Reading the interface of a minibinder against an Arcobacteraceae beta-lactamase

A tyrosine surrounded by leucines and isoleucines marks the site on this target, a beta-lactamase from Arcobacteraceae. The binder is a helical protein of 74 residues. All structures and effects on binding described here are a prediction model's estimates, and none has been measured.

Target sequence: MKKIVLFFILVKSLYAENFNDVTKALEKDDYKNAYTILKSLENKQDKNVLFELARLYDYGCWVRQNISEAVKYYKKAAALGHVEAKYNLGIIYYLGEDNLKNSDGKITACNKYMDEKDDIKPSLAVLQADDKEALNWFLKANKEGHSEAKNSINLICDSKPEICKQK

Starting binder: DDDEEAEELAEEMLEELREIRERKEEAGSSGSSSLSPEDQKAIFFILALKRALGRTFSSPLIEQVSDFLSELAQ

The two are predicted to dock like this:
């Protein structure tokens, strides 16, 4: 009994230290280290690990920007209950991939990548804007208490009230 | 300096939002209160940029962007 409880406490402490190391790396803009740790943890089915991987691909931090990979990881995080991942999926589906690509370098340190070779296969289909899909993701985030989701729902529904008549 | 660039970007976002508000108010007095498709897309692009700047420049400018976006959504 005491050894099992101590083991459980120790395992939880080691896990918390690994994700704390990710947070520290991100605060220092050490995206290489953050990516390395996140990749080592990606199979743990942790919504926060999956969310941060998605963000690196979304913004092109250490890895080249890849909206298809970002959506893949955001969806996994959302399925595990990550509320901000749901909101970010709403943004992505509203704008579409072409409006999210880094066009003039105003996004700063997150435009760097590790090598010249893109090791993510090009998608055959560019993710297209989809107002209904965006609304569905914003509604999911709003149901979970996301503070900005209602504003995004209102903007969509003011311009396209017909899609908001659907539940 | 990365913080200085982030503050300049936040100032640009605020200026864009002020222009969008002015256009919305002009349209509202003529009975057409909806944002133009271009302005609505610009608002969502500003939302995406705010998420990318993320977190913690702890600049009052980021809070102002958030407040402005909330005002425009009502």
């Amino acid at each position: 009994m005491k050894k099992i409880v101590l083991f459980f406490i120790l395992v939880k402490s080691l896990y918390a230290e690994n994700f704390n190391d990710v947070t520290k790396a991100l605060e220092k803009d050490d995206y290489k280290n953050a990516y390395t740790i996140l990749k080592s943890l990606e199979n743990k089915q942790d919504k926060n690990v999956l969310f941060e991987l998605a963000r690196l691909y979304d913004y092109g931090c250490w890895v080249r920007q890849n909206i298809s990979e970002a959506v893949k990881y955001y969806k996994k995080a959302a399925a595990l209950g990550h509320v901000e991942a749901k909101y970010n999926l709403g943004i992505i589906y509203y704008l579409g991939e072409d409006n999210l690509k880094n066009s003039d370098g105003k996004i700063t340190a997150c435009n760097k990548y590790m090598d010249e070779k893109d090791d993510i296969k090009p998608s055959l289909a560019v993710l297209q804007a989809d107002d209904k899909e965006a609304l569905n993701w914003f509604l999911k985030a709003n149901k979970e208490g996301h503070s900005e989701a209602k504003n995004s729902i209102n903007l969509i529904c003011d311009s396209k009230p017909e899609i908001c008549k659907q539940k | 300096d990365d913080d200085e660039e982030a503050e300049e970007l936040a100032e640009e976002m605020l200026e864009e939002l002020r222009e969008i508000r002015e256009r919305k108010e002009e349209a509202g007095s003529s009975g057409s209160s909806s944002l133009s498709p271009e302005d609505q897309k610009a608002i969502f692009f500003i939302l995406a940029l705010k998420r990318a700047l993320g977190r913690t420049f702890s600049s009052p400018l980021i809070e102002q962007v958030s407040d402005f976006l909330s005002e425009l959504a009502q």

That tyrosine is target Y94. The binder's second helix lies across it, with F44 against target I91, Y94, L95, F138, S152, L155 and I156. Farther along, the same helix reaches target E148 and Y59. Mutations always refer to the binder, and each mutant is compared with its parent, the best design up to that point.

R51Y/L72F is predicted to impair binding severely. In the parent, the backbone of binder R51 hydrogen-bonds to target Y59, while L72 in the third helix only grazes target L155. The mutant has no reliable pose, so the effects of the lost charge and the two added rings cannot be separated.

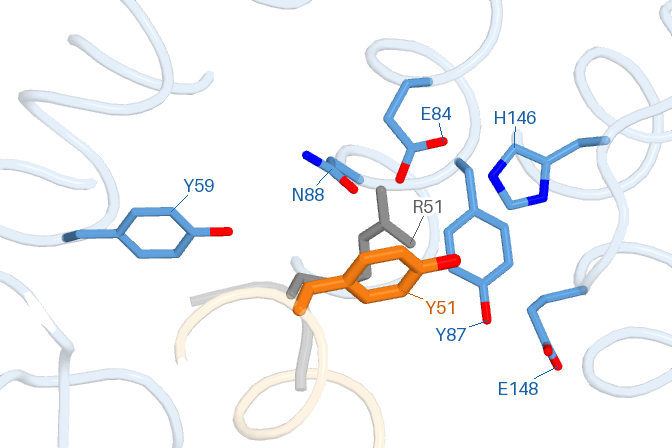
R51Y near target Y59, E84, Y87 and N88, with the old side chain in gray, the new one in orange and target residues in blue. Dashes in these pictures mark polar contacts in a single prediction; the text counts only contacts that most of the models share.

F44G/L47Y is expected to hurt badly. Glycine removes the ring that fills the hydrophobic patch around target Y94, and tyrosine adds bulk where binder L47 rests on target I91. Either could be disruptive, and the model cannot place this mutant with confidence.

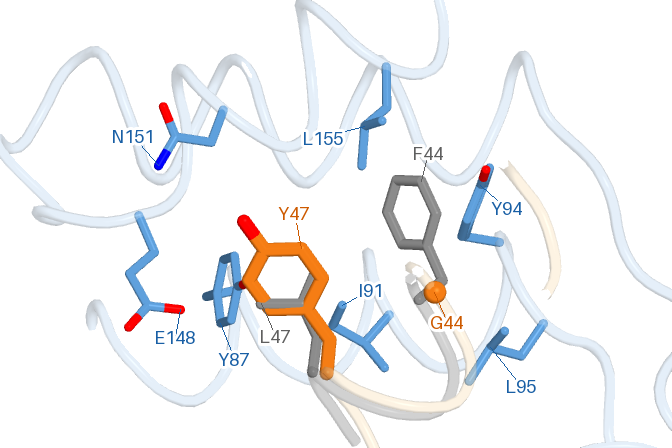
F44G and L47Y among target Y87, I91, Y94, L95 and L155.

With L9Q/L47I, predicted affinity is higher. Position 9, in the first helix, only brushes target K106 with either side chain. Binder I47 keeps the contact with target I91 and adds Y87, so the branching of isoleucine may fit better, although it is not tested alone. Binder R51 gains a hydrogen bond to target N88 and loses the one to Y59, and binder Q40 loses its bond to target Y94. This mutant becomes the parent.

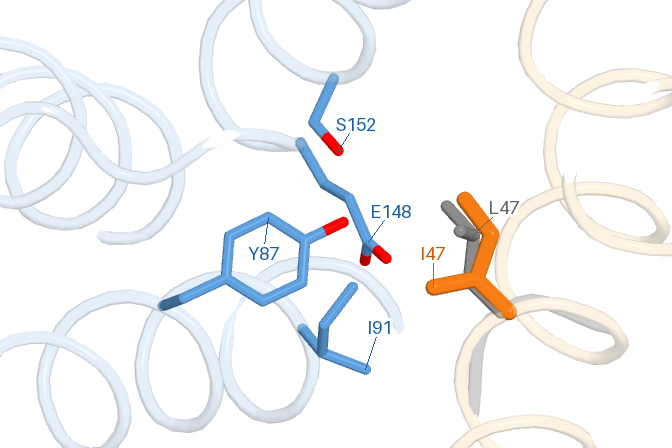
L47I beside target Y87, I91, E148 and S152.

D2A/K41P/F44L/A48V has much lower predicted affinity. Alanine removes a charge that lay near the like-charged target D29, but the other mutations all fall in the second helix. Leucine shrinks the central F44, valine enlarges a residue close to target I91 and L95, and proline probably strains the helix. No dependable pose emerges to show which matters most.

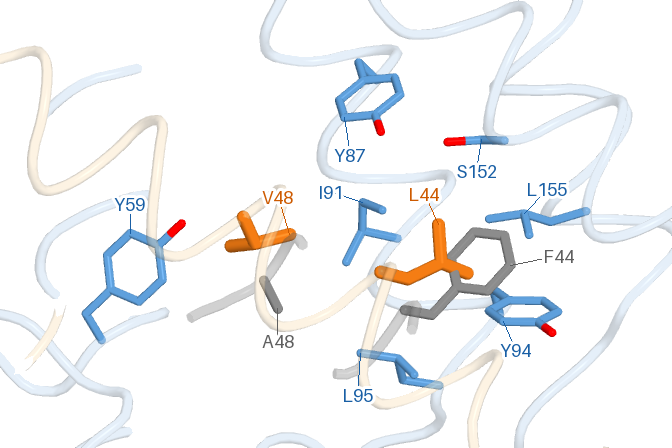
F44L and A48V facing target I91, Y94, L95 and L155.

K41R/L72V is expected to hurt. Binder R41 skims target Y94, L95 and N99 just as lysine does, and V72 loses the faint contact with target L155. Elsewhere, binder R55 leaves target Y31 and pairs with E52, while binder Q40 regains its hydrogen bond to target Y94. These mixed changes offer no clear cause.

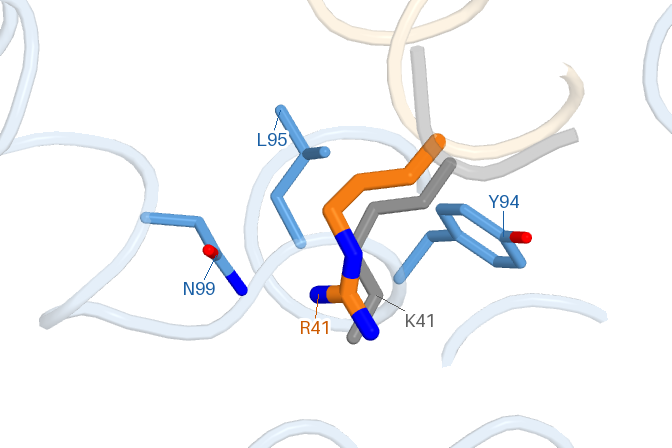
K41R next to target Y94, L95 and N99.

R55L leaves predicted affinity about the same. Binder R55 lies against target Y31 and the target's own R55, which puts like charges together. Leucine removes that repulsion but makes only light contact with target Y31, R55, Y59, C61 and C110. The relief and the lost packing may cancel, and the parent stays.

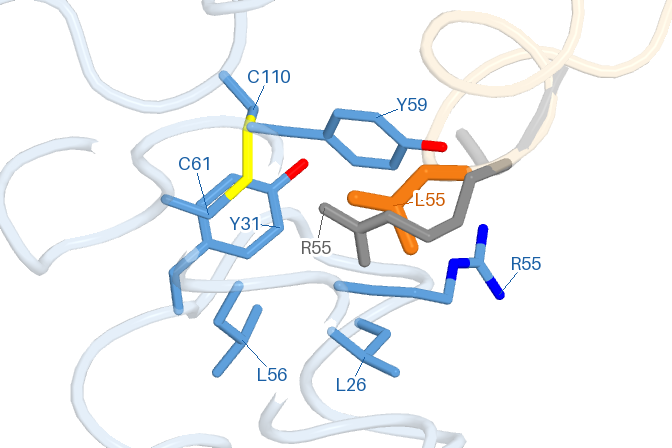
Binder R55L near target Y31, R55, Y59, C61 and C110.

Q40V is predicted to improve binding. Near the start of the second helix, glutamine packs on target Y94 and hydrogen-bonds to S159 and the backbone of L155. Valine gives up those bonds and sits against all three residues. This edge of the hydrophobic patch appears to prefer a compact nonpolar group to a flexible amide, whose hydrogen bonds must compete with water. V40 is carried forward.

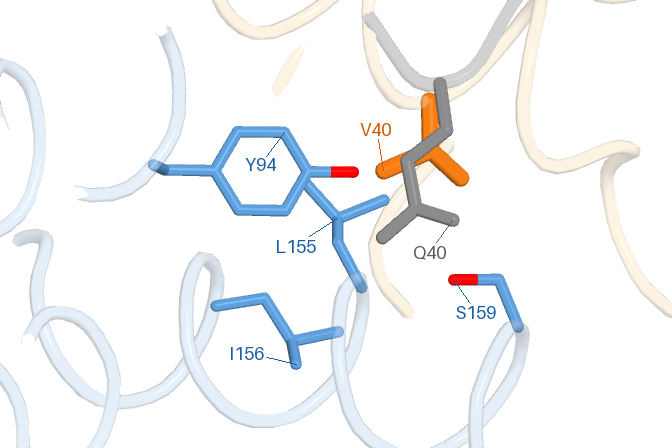
Q40V against target Y94, L155, I156 and S159.

Predicted affinity is far lower for F44K/F45Y/A73H/Q74D. Binder K44 stays by target Y94 and L95, bonding to the Y94 backbone and forming a salt bridge with D131, but abandons the rest of the hydrophobic patch. Binder Y45 keeps target I107 and loses N99, H73 trades target N151 and L155 for N154, and D74 makes no lasting contact. The binder shifts, pulling V40 off target L155 and S159. A charge in place of the central ring is the likeliest cause, though it is not isolated.

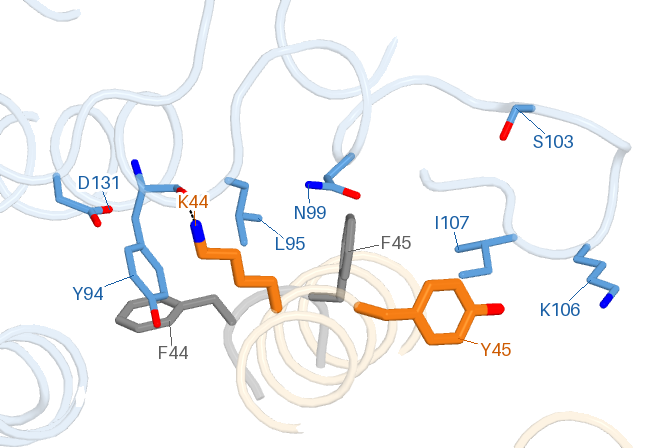
F44K and F45Y with target Y94, L95, N99, I107 and D131.

R55Q makes little difference to predicted binding. Glutamine removes the like charge beside target R55 and still packs on that residue and Y59, but lets go of Y31. Binder K41 gains a salt bridge with target D98, while binder F44 slips off target I91. As with leucine, neutralizing this position is not enough, and the parent is kept.

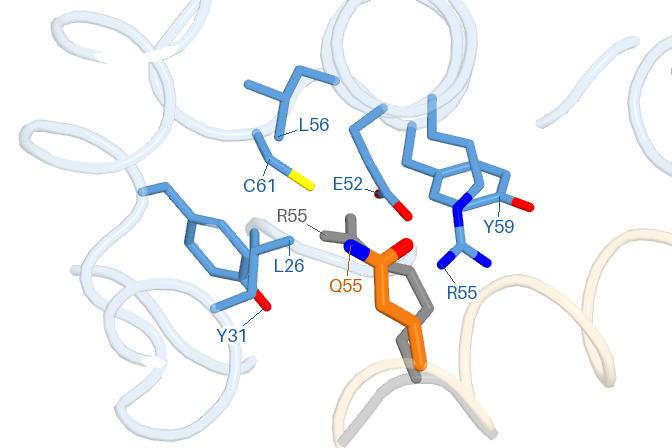
Binder R55Q near target Y31, E52, R55 and Y59.

I47F is predicted to impair binding sharply. In this parent, binder I47 lies in light contact with target Y87, I91 and S152. Phenylalanine rests on target E148 instead, and binder R51 loses both its salt bridge to E148 and its packing on target Y87. The ring seems too large for the space, which may also bear on the earlier L47Y mutant.

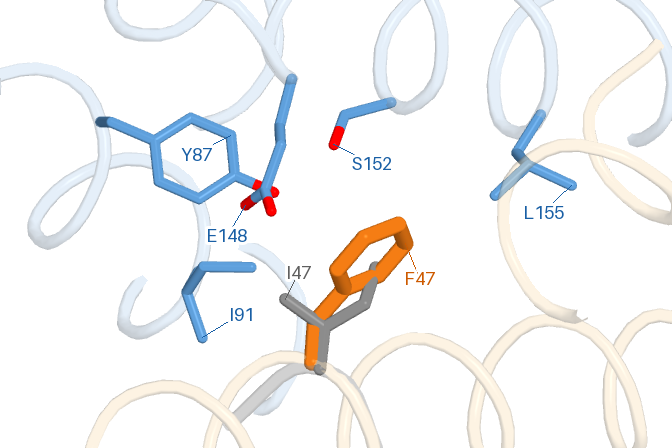
I47F among target Y87, I91, E148 and S152.

S34K/F45K/R51K/R55F is expected to help. Binder F55 keeps target Y31, R55 and Y59 and extends to L26, L56 and C61. A flat, uncharged ring suits such a surface, where it can lie against both tyrosines and an arginine. Binder K51 retains the salt bridge to target E84, the hydrogen bond to N88 and the packing on Y87, adding I91 but losing E148. Binder K45 exchanges target N99 and I107 for L95, the loop residue at 34 remains marginal, and T56 now meets target Y31. F55 is a plausible source of the gain, but the four mutations are tested together, and all pass into the new parent.

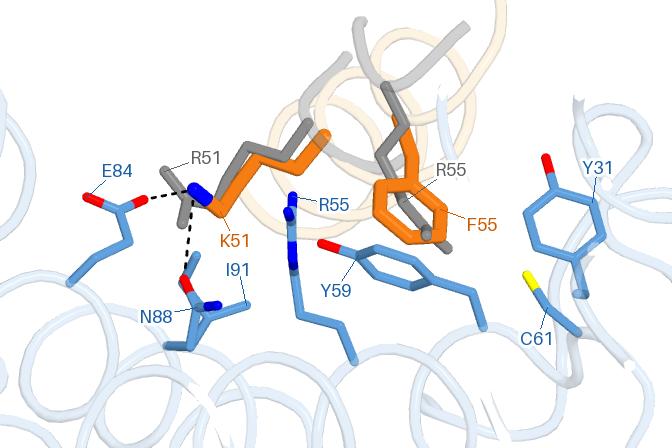
Binder R55F and R51K with target Y31, R55, Y59, C61, E84, N88 and I91.

With S70A, predicted affinity is essentially unchanged. Serine and alanine both just reach target N151 from the third helix, so the hydroxyl appears to contribute little in this parent. Binder L53 picks up target A109 without evident benefit, and the mutation is not kept.

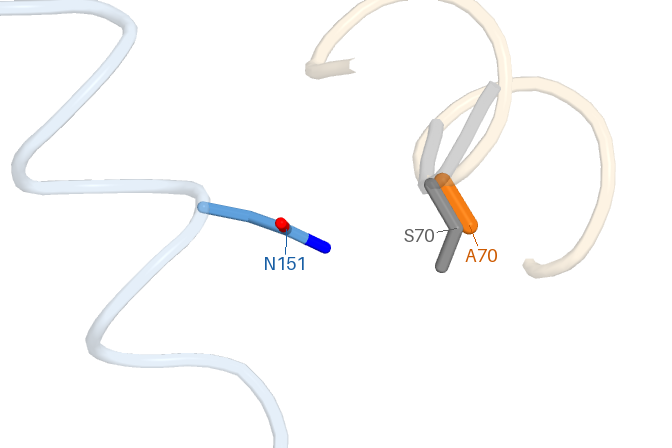
S70A beside target N151.

F44I/T56V is expected to be roughly neutral. Binder I44 keeps target Y94, L95 and S152 and adds I91, but no longer reaches F138, L155 or I156. Binder V56 adds target I107 and A109 to its contact with Y31. Binder V40 extends to target I156 and P37 to target S159 and K160, while I47 comes off target I91. A smaller hydrophobic residue can thus serve at 44, perhaps because other contacts compensate. The parent stays.

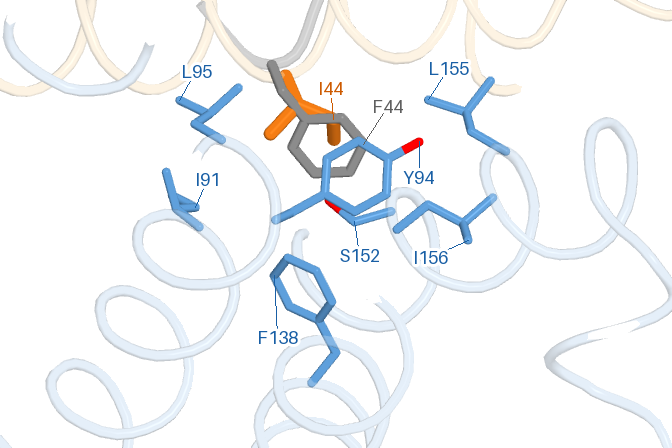
F44I facing target I91, Y94, L95, F138, L155 and I156.

K34Y/P37Y/K45H/A52R is expected to hurt a great deal. In the parent, K34 and P37 are at the fringe, near target D158 and S159 respectively, K45 lies on target L95, and A52 fits against target Y59 and I107. Arginine at 52 or tyrosine at 37 could crowd the interface, but without a trustworthy pose this is conjecture.

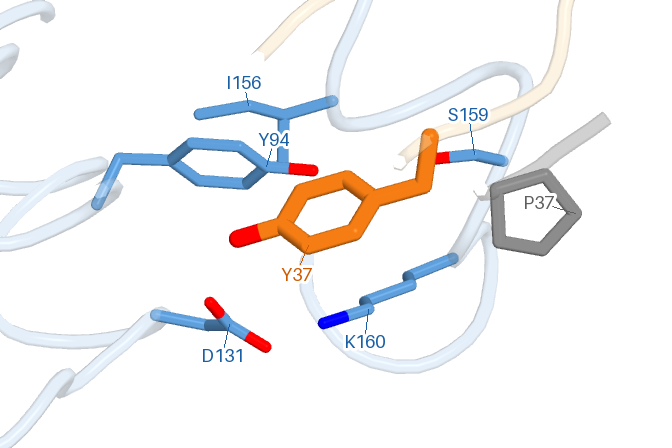
P37Y, laid onto the parent's pose, near target Y94, D131, I156, S159 and K160.

Predicted affinity is lower with A6V/F55S/S70T/A73G. Binder S55 has only glancing contact with target R55 and Y59, leaving the surface under the ring mostly bare. Binder G73 exchanges packing on target N151 and L155 for a backbone hydrogen bond to N154. Binder V6 loses a faint contact with target T108, and T70 behaves like serine. The lost packing at 55 and 73 is the probable cost.

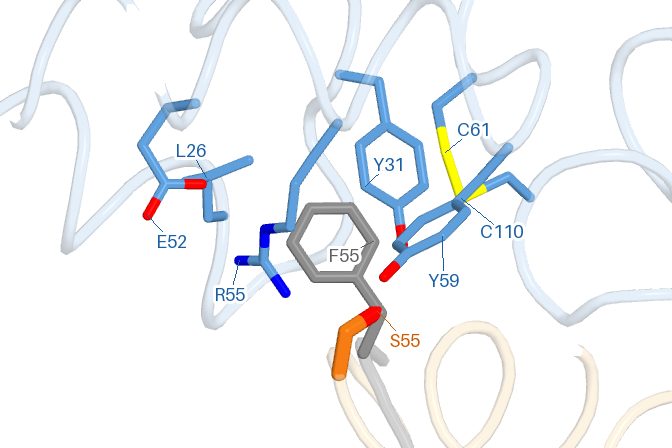
F55S by target L26, Y31, R55, Y59 and C61.

K51R/A52D/L53A/F55L is predicted to impair binding greatly. Binder R51 holds target N88 but lacks lysine's contacts with E84, Y87 and I91. Binder D52 stays on target Y59 and swaps I107 for a hydrogen bond to T108, and L55 covers only target R55 and Y59. Position 53 has no stable contact either way. Earlier parents carry R51, so suspicion falls more on the charge at 52 and the lost ring.

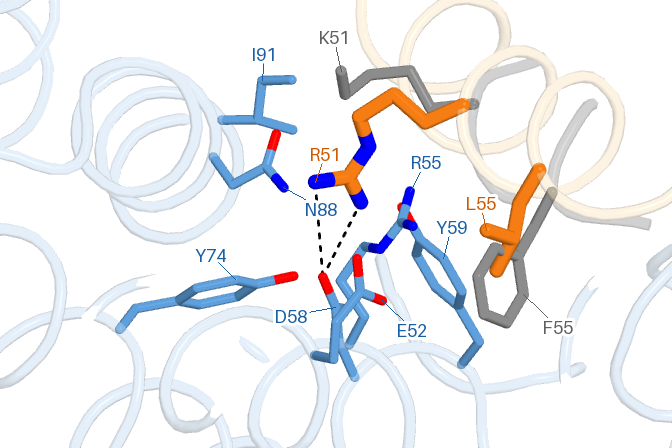
K51R and F55L with target R55, Y59, N88 and I91.

D2M/A48I/F55M/A73E is expected to hurt. Binder M55 likewise covers only target R55 and Y59, and M2 loosens the contact with target K112. Binder I48 packs on target I91, while E73 keeps alanine's partners. Binder K51 gains target E148 but loses N88, and V40 and F44 lose target S159 and L155 respectively. The result again fits a preference for a ring at 55 without isolating it.

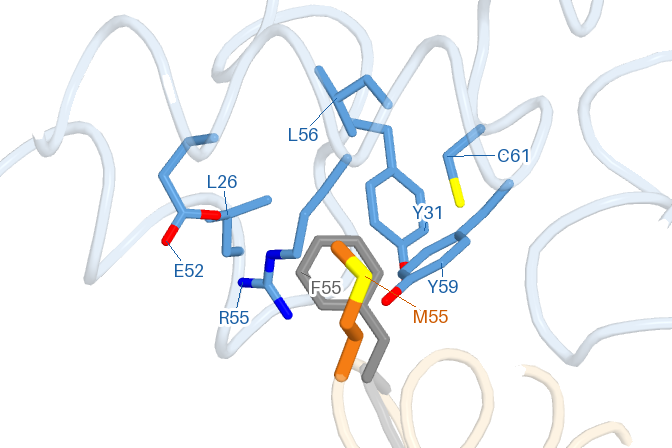
F55M by target L26, Y31, R55, L56, Y59 and C61.

The best design overall carries L9Q/S34K/Q40V/F45K/L47I/R51K/R55F. Its interface is modelled with confidence, and it is predicted to bind far better than the starting binder.

Final binder: DDDEEAEEQAEEMLEELREIRERKEEAGSSGSSKLSPEDVKAIFKIIALKKALGFTFSSPLIEQVSDFLSELAQ

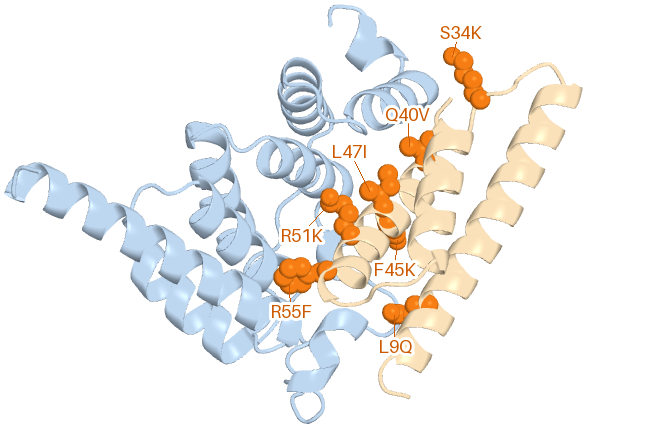
The whole final complex, with the target in pale blue, the binder in pale orange and side chains that differ from the start as orange spheres.

The predictions favor a helix that spans two hydrophobic patches on this target. Around target Y94, L95 and L155, they favor a compact nonpolar residue at binder position 40, the clearest single gain, and a sizeable hydrophobic one at 44, either phenylalanine or, alongside V56, isoleucine. Binder I43 and A73 add cover on target L155. Around target Y31, R55 and Y59, they favor phenylalanine at 55 and a small residue at 52, though both preferences rest on combined mutations.

Between the patches, the models favor isoleucine at 47 against target I91 and a positive side chain at 51 for target E84 and N88. Binder K41 and K50 supply flanking salt bridges to target D98 and E148. The clearest thing to avoid is a ring at 47. With less certainty, the predictions also argue against glycine or lysine at 44, proline at 41, tyrosine at 51 and a charged residue at 52.